Side-chain replacements in an antibody Fv modelled against a bacterial HicA-family toxin

Target, the HicA-family toxin component of a bacterial toxin-antitoxin system: MTPKEVVKALEKDGFTVVRVKGSHYQLKKGNLLVTVPMHGGDLSKTTLRSVLRQAKMRAEDLLEFL

Starting Fv, heavy (HC) and light (LC) variable domains: VH: QVQLQESGPGLVKPSETLSLTCTVSGGSISDGISLLGWIRQPPGKGLEWIGSILHGGKTYYNPSLKSRVTISVDTSKNQFSLKMNSMTAADTAVYYCARAEFPGDDEDSELELNLFEYWGQGTLVTVSS VL: QSALTQPPSVSGAPGQRVAISCTGSSALIGPDLNVHWYQQLPRTAPKLLIYGGNKRPSGVPDRFSGSQSGTSASLVITGLQPEDEADYFCQSLDTSVPNIVFGTGTKVTVL

Folding the sequences together gives this model.
């Protein structure tokens, strides 16, 4: 998944981009804060797992927004 | 030094469409990451955010205005624009364009999506028959 | 809809301290949601005065300071000057909608 695809999926789940810090977007939903690196190319498995953990999402939930 | 200047008609008839343009000088709107916005202020009243456009084209609109507002960018002219349909007397206001600049690709750079760092001087738009 | 409430007016004599409150819901003011402040001198455009809750842009005097705690933010002006007579607006991002919300505005009068 590209960073743009991940951000789009998070926004469909109710997250809002609140800040850009360096090459990273920060998104907020209620008390949850998620950081997505916006580098070119697909996110690593490790980074994607961290995003899912911060967002309290399962991988299948994220993929359904694609 | 970045400067913004609003341009467009000062008088609009009821039910017609307002079209305003903001010309940016002293810096490119296509270099780095930019947040470009429109804010209005009825005479003697407070500030109301209309909408913004983030680098890459994603738009955000005030929910109360969203159905009648469009913001667009023309990078070749270093301009961005506001169109607002179905104008009424309640839309009489000073209209401002505004910008926040991202300082390039510096990893210590931070920009909040609700920050308006640079403002145009404003243009009064009156809606009257 | 969500609102950022400010007192309509505050006043002080030259050299005095004035404070302007800005209150809202937890969707507007909180640990990850920074409040910005804008000064609007008569018949001019707003100018960024405080960003990120407590930071001053270059050129803003250190007699202006901002703070926030809980669901409230405050702008303090010490050593009040006649040129500080202006309208002041707080502003935050409402992430529940989303929306960008300006405060109701406060007129500062220098006596």
């Amino acid at each position: 998944m590209t960073p743009k695809e991940v951000v789009k999926a998070l926004e469909k789940d109710g997250f809002t981009v609140v800040r850009v810090k360096g090459s990273h977007y920060q998104l907020k939903k209620g008390n949850l804060l998620v950081t997505v690196p916006m580098h070119g190319g697909d996110l690593s498995k490790t980074t994607l797992r961290s995003v899912l953990r911060q967002a309290k999402m399962r991988a299948e939930d994220l993929l359904e927004f694609l | 030094q970045v400067q913004l200047q609003e341009s467009g008609p000062g008088l609009v008839k009821p039910s017609e469409t307002l079209s305003l343009t903001c010309t940016v000088s002293g810096g490119s709107i296509s270099d780095g990451i930019s947040l470009l916005g429109w804010i209005r202020q009825p005479p003697g009243k407070g500030l109301e955010w209309i909408g913004s456009i983030l680098h890459g084209g994603k738009t955000y609109y005030n929910p109360s205005l969203k159905s009648r507002v469009t913001i667009s960018v023309d990078t070749s002219k270093n301009q961005f624009s506001l169109k607002m349909n179905s104008m009424t007397a309640a839309d009489t206001a000073v209209y401002y364009c505004a910008r926040a600049e991202f300082p390039g690709d510096d990893e210590d750079s931070e920009l909040e999506l609700n920050l308006f760092e640079y403002w145009g001087q404003g243009t009064l738009v009156t809606v009257s028959s | 809809q969500s609102a950022l409430t400010q007192p309509p007016s505050v006043s002080g004599a030259p050299g005095q301290r004035v404070a302007i409150s800005c209150t809202g819901s937890s969707a507007l003011i909180g640990p990850d949601l920074n409040v910005h402040w804008y000064q609007q001198l008569p018949r001019t455009a707003p100018k960024l005065l405080i960003y990120g809750g407590n930071k001053r842009p270059s050129g803003v005097p250190d007699r202006f300071s901002g703070s926030q705690s809980g669901t409230s933010a405050s702008l303090v002006i010490t050593g009040l000057q006649p040129e500080d007579e202006a309208d002041y607006f707080c502003q935050s991002l409402d992430t529940s909608v989303p929306n960008i919300v300006f405060g109701t505005g406060t007129k500062v009068t220098v006596l």

The site comprised strand residues Thr16 to Lys21, Tyr25 and Lys28, helical residues Lys4, Val7, Lys8 and Glu11, and loop residues Gly22 and Met38. Residues labelled HC or LC belong to the binder and all others to the target, with sequential numbering along each chain. All structures and binding outcomes were predicted rather than measured. The starting design, which had no reliably modelled binding position, served as the initial running best.

Round 1 combined HC S109R and HC L111E in CDR-H3, where neither original residue had contacts that could be assigned. Applied to the running best, the pair was predicted to disfavor binding and was dropped. The variant also lacked a dependable placement on the target, leaving no structural explanation.

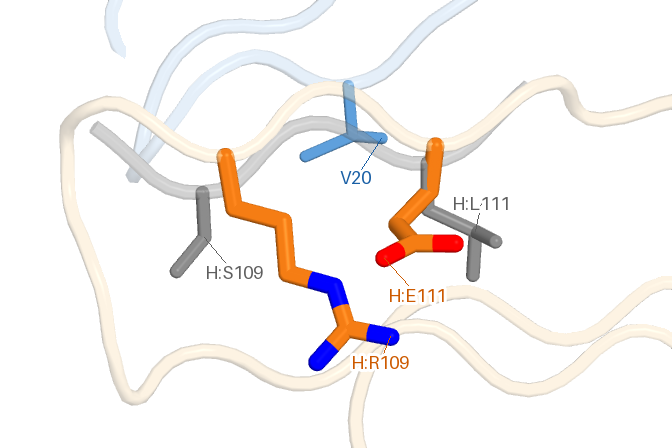
HC S109R and HC L111E near target Val20, with old side chains in gray, new ones in orange and target residues in blue. In every panel, a dashed line is a polar contact in that particular model; the text counts only contacts that most of the models share.

Round 2 tested HC F102M in CDR-H3, where HC Phe102 likewise had no assignable partner. In the modelled complex, this was a strongly affinity-enhancing change, and the variant became the running best. The Fv now adopted a defined position, with HC Met102 resting against target Val20. A flexible, unbranched hydrophobic side chain probably fitted around the valine more easily than a rigid ring.

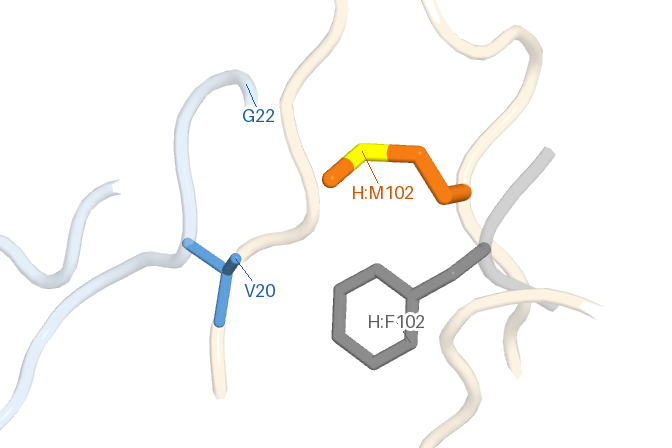
HC F102M with target Val20 and Gly22.

Round 3 paired HC L111V with HC L113I in CDR-H3. HC Leu111 made a main-chain hydrogen bond with target Val20, while HC Leu113 made one with Val18 and lay against Val17, Val18 and Arg19. Predicted binding trailed that of the running best, and the pair was discarded. The hydrogen bonds survived, but HC Ile113 no longer reached Arg19, HC Leu54 and HC Met102 left Val20, and HC Glu110 lost its salt bridge to Arg19. Both new side chains branch next to the backbone, and either may have shifted the loop.

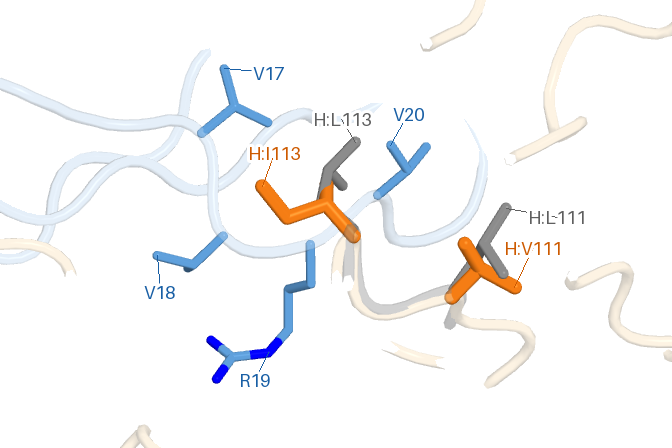
HC L111V and HC L113I with target Val17, Val18, Arg19 and Val20.

Round 4 introduced HC M102L and HC E112Y. HC Met102 sat against target Val20, and HC Glu112 only grazed Val18 and Arg19. With these replacements, computed affinity fell sharply, and neither was kept. HC Tyr112 leaned on Arg19, but HC Leu102 merely brushed Val20 and Gly22. HC Leu54 withdrew from Val20 and Tyr25, and LC Asp32 lost a backbone hydrogen bond to Arg19. Looser packing around Val20 was a plausible cause, although the replacements were not separated.

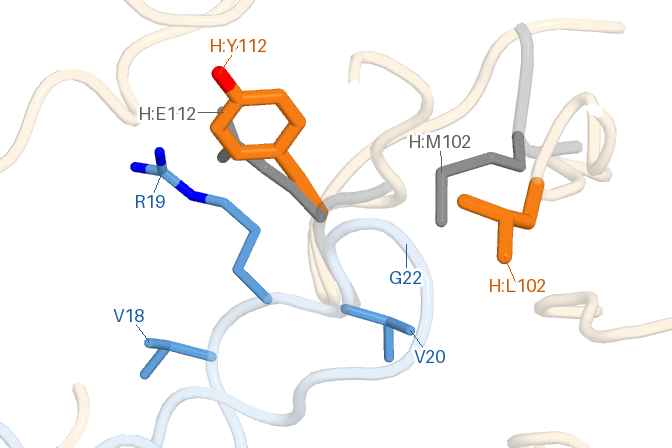
HC M102L and HC E112Y with target Val18, Arg19, Val20 and Gly22.

Round 5 combined HC I33F in CDR-H1 with LC T95I in CDR-L3. HC Ile33 contacted target Val20, and LC Thr95 lay against Thr16, with a backbone hydrogen bond to it. The pair weakened predicted affinity considerably and was set aside. Both new residues kept those contacts, with HC Phe33 also reaching Tyr25 and LC Ile95 reaching Lys28. However, HC Leu54 lost Val20 and the salt bridge from LC Asp32 to Lys28 broke, suggesting that the added bulk displaced useful neighbors.

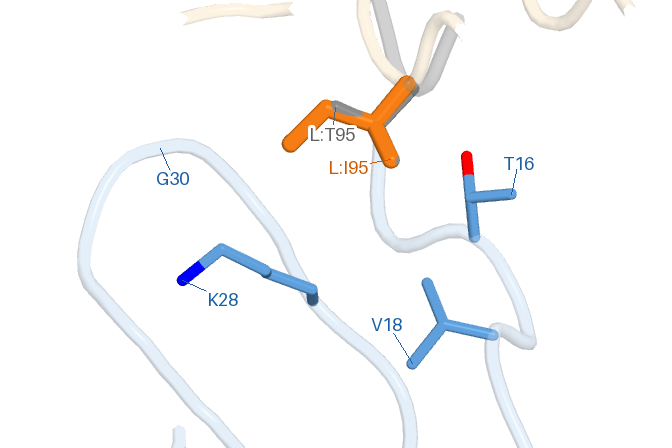
LC T95I with target Thr16, Val18, Lys28 and Gly30.

Round 6 tested HC L111Q alone, replacing the leucine whose main chain bonded to target Val20. Applied to the running best, it was predicted to disfavor binding strongly and was not retained. The Fv could no longer be placed reliably. Since glutamine can make the same backbone bond, the contacts did not explain this result. The hydrophobic leucine may have helped hold CDR-H3 in a shape that could pair with the target strand.

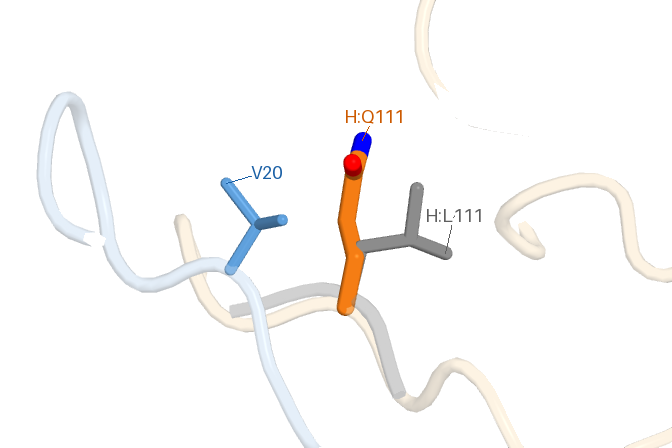
HC L111Q with target Val20.

Round 7 made the isomeric replacements HC I33L and LC L93I. HC Ile33 touched target Val20, and LC Leu93, in CDR-L3, touched Val18. In the modelled complex, the pair was an affinity-reducing change and was dropped. HC Leu33 stayed on Val20, but LC Ile93 made only marginal contact with Val18, and HC Leu54 left Val20 and Tyr25. Arg19 lost HC Leu113 while gaining HC Glu110 and a salt bridge from HC Glu112. The added charge pairing apparently did not offset the poorer hydrophobic fit.

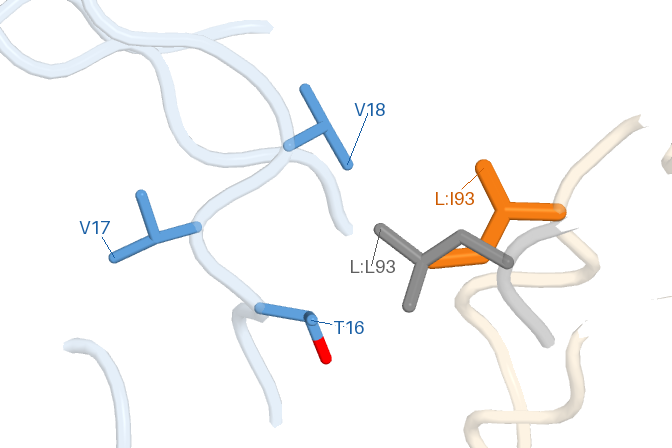
LC L93I with target Thr16, Val17 and Val18.

Round 8 tested HC M102H, removing the methionine that lay on target Val20. Predicted binding fell far behind that of the running best, so methionine was retained. HC His102 settled against Gly22 instead, while HC Glu110 and HC Glu112 moved against Arg19. A polar ring was probably a poor partner for the valine. Together with the phenylalanine and leucine variants, this suggested that the position needed flexibility and reach as well as hydrophobicity.

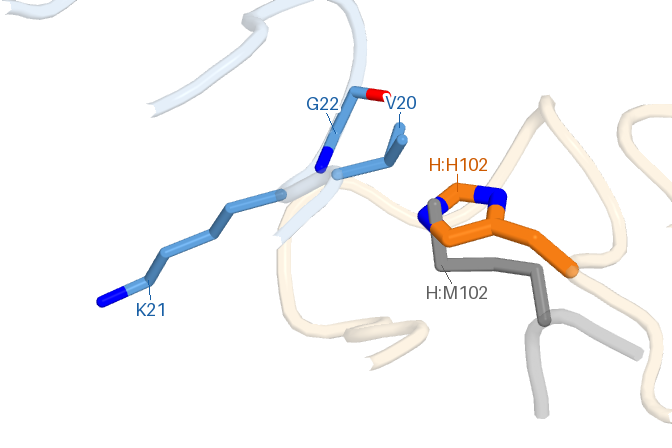
HC M102H with target Val20, Lys21 and Gly22.

Round 9 tested HC Y60L in CDR-H2, where the tyrosine lightly touched target Glu11 and Val17. With this replacement, computed affinity stayed about where it was, and the running best was unchanged. HC Leu60 had no persistent partner. HC Leu54 left Val20 and Tyr25 and HC Glu110 lost its salt bridge to Arg19, while HC Met102 gained Gly22 and LC Asp32 gained target Leu33. The tyrosine seemed to contribute little at this stage, and loss of the HC Leu54 contacts did not always carry a penalty.

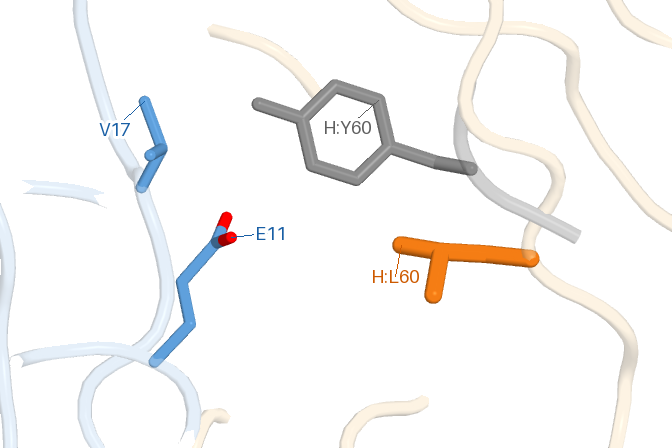
HC Y60L with target Glu11 and Val17.

Round 10 paired HC L54I with HC L111T. HC Leu54, in CDR-H2, packed against target Val20 and Tyr25, and HC Leu111 made its main-chain bond with Val20. The pair greatly weakened predicted affinity and was discarded. No dependable binding position remained. The result echoed the earlier polar replacement of HC Leu111, but altered branching at HC position 54 could also have contributed.

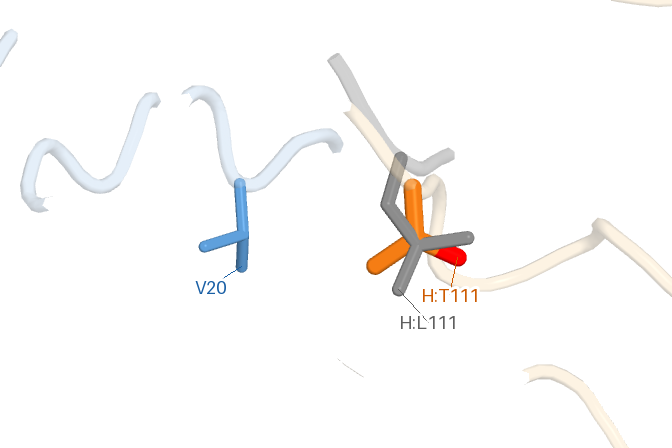
HC L111T with target Val20.

Round 11 combined HC K58L in CDR-H2 with LC G30D in CDR-L1. HC Lys58 formed a salt bridge with target Glu11, whereas LC Gly30 had no lasting contact. Applied to the running best, the pair was predicted to favor binding, and both were carried forward. HC Leu58 packed against Tyr25, and LC Asp30 formed a salt bridge with Lys28. HC Tyr60 now hydrogen-bonded to Glu11, HC Gly56 made a backbone hydrogen bond to Lys4, and HC Met102 reached Gly22. Covering an aromatic ring and pairing an acid with a lysine were both plausible benefits, but their shares could not be distinguished.

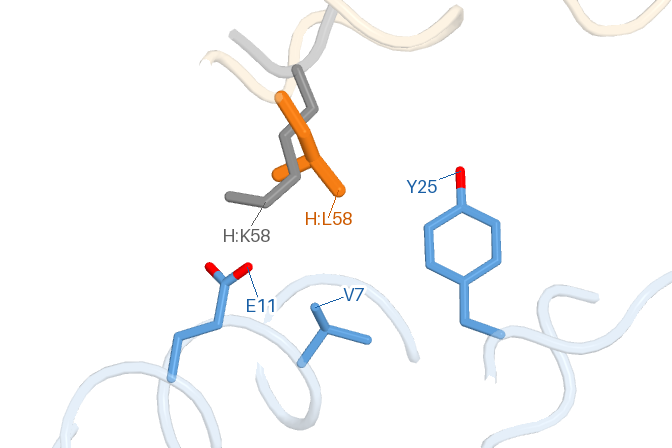
HC K58L with target Val7, Glu11 and Tyr25.

Round 12 tested HC G57E, at a CDR-H2 glycine with no stable target contact. In the modelled complex, this was an affinity-enhancing change, and the variant became the running best. HC Glu57 hydrogen-bonded to target Tyr25 and took over from HC Gly56 in making a backbone hydrogen bond to Lys4. HC Ile33 and HC His55 gained Met38 and HC Leu58 gained Val7, although HC Leu113 left Arg19. The carboxylate, a good acceptor for a tyrosine hydroxyl, may have seated CDR-H2 more closely.

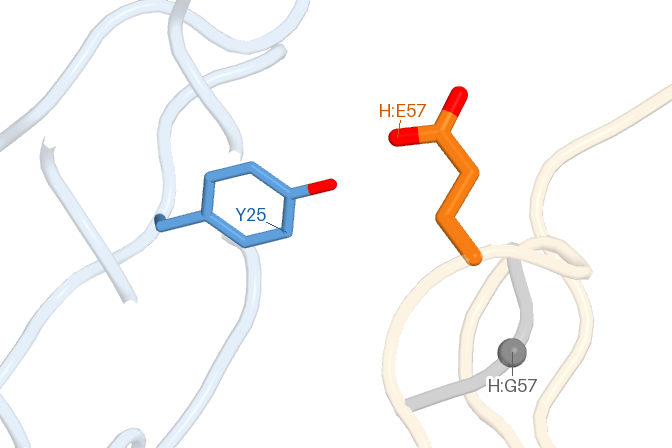
HC G57E with target Tyr25.

Round 13 tested HC L113A, shortening a leucine that lay against target Val18 and shared a main-chain hydrogen bond with it. Predicted binding resembled that of the running best, which was retained. HC Ala113 preserved both interactions. LC Leu33 lost Val18, while HC Glu110 gained a salt bridge to Lys21 and LC Asp32 packed against Lys28. In this background, the position appeared to act mainly through its backbone.

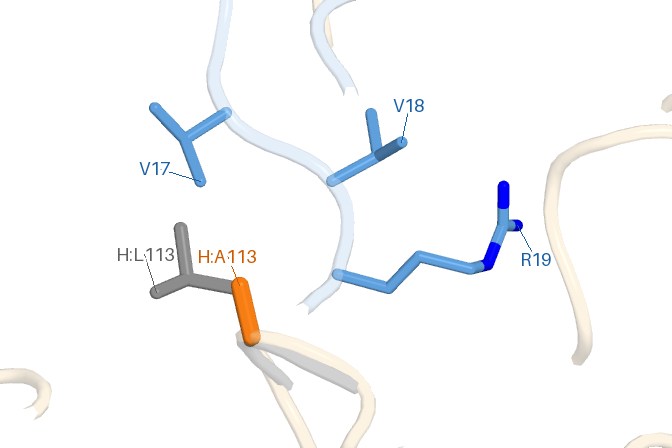
HC L113A with target Val17, Val18 and Arg19.

Round 14 tested LC T95R, replacing the threonine that packed against target Thr16 and made a backbone hydrogen bond to it. With this replacement, computed affinity fell, and threonine was kept. LC Arg95 only skimmed Thr16. Farther away, HC Ile33 and HC His55 lost Met38, and the bond from HC Glu57 to Tyr25 disappeared. A long, positive side chain may have fitted poorly on this lysine- and arginine-rich surface and tilted the Fv.

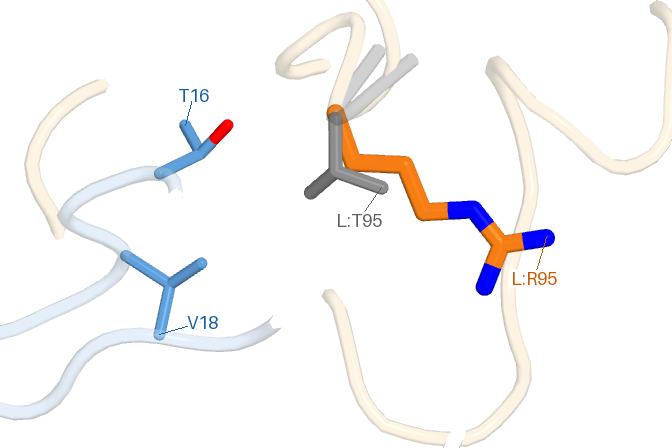
LC T95R with target Thr16 and Val18.

Round 15 tested HC L58I, where the leucine contacted target Val7 and Tyr25. It left predicted affinity essentially as it was and was not adopted. HC Ile58 retained only Tyr25. HC Glu57 exchanged its bond to Tyr25 for a salt bridge with Lys4, HC Leu54 gained Val17, and the Met38 contacts of HC Ile33 and HC His55 were lost. These gains and losses probably balanced.

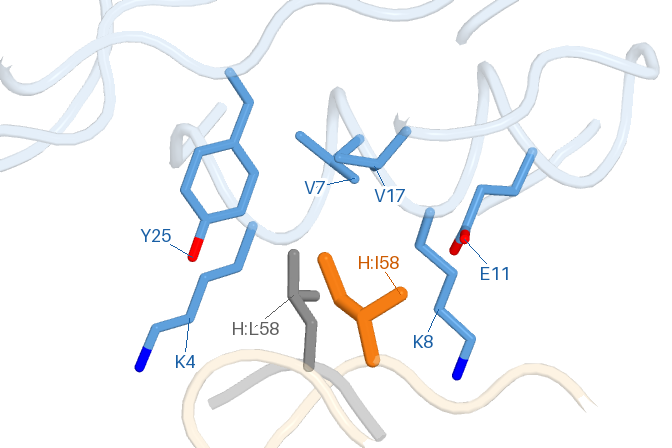
HC L58I with target Lys4, Val7, Lys8, Glu11, Val17 and Tyr25.

The best design overall came from round 12 and carried HC G57E, HC K58L, HC F102M and LC G30D. Its predicted binding was far better than that of the start, with moderate confidence in the modelled interface.

Final Fv: VH: QVQLQESGPGLVKPSETLSLTCTVSGGSISDGISLLGWIRQPPGKGLEWIGSILHGELTYYNPSLKSRVTISVDTSKNQFSLKMNSMTAADTAVYYCARAEMPGDDEDSELELNLFEYWGQGTLVTVSS VL: QSALTQPPSVSGAPGQRVAISCTGSSALIDPDLNVHWYQQLPRTAPKLLIYGGNKRPSGVPDRFSGSQSGTSASLVITGLQPEDEADYFCQSLDTSVPNIVFGTGTKVTVL

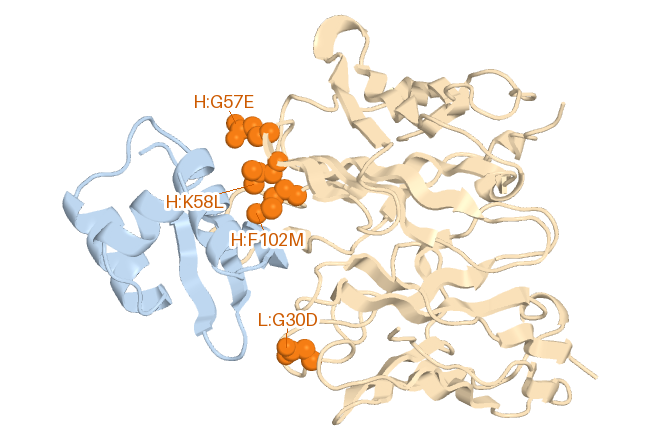
The whole final complex, with the target in pale blue, the binder in pale orange and side chains that differ from the start as orange spheres.

The predictions favored a binder that paired its CDR-H3 backbone with the target strand, through HC Leu113 at Val18, HC Leu111 at Val20 and HC Ser109 at Gly22, and covered the adjacent valines with well-fitted hydrophobic side chains. Val20 was enclosed by HC Ile33, HC Leu54 and HC Met102, with methionine clearly preferred at HC position 102, while LC Leu33 and LC Leu93 met Val18. Leucine was preferred at HC position 111, where every variant tried fared worse. Around this core, the models favored an acid at HC position 57 near Lys4 and Tyr25, leucine or isoleucine at HC position 58 against Tyr25, and a compact threonine at LC position 95 against Thr16. They were also consistent with a benefit from aspartates at LC positions 30 and 32 facing Lys28. HC position 113 tolerated alanine, and HC position 60 tolerated leucine when tested, before its bond to Glu11 had formed. The predictions argued against rings at HC position 102, polar residues at HC position 111, larger side chains at LC position 95, and gaining contacts to Arg19 at the expense of packing on the valines.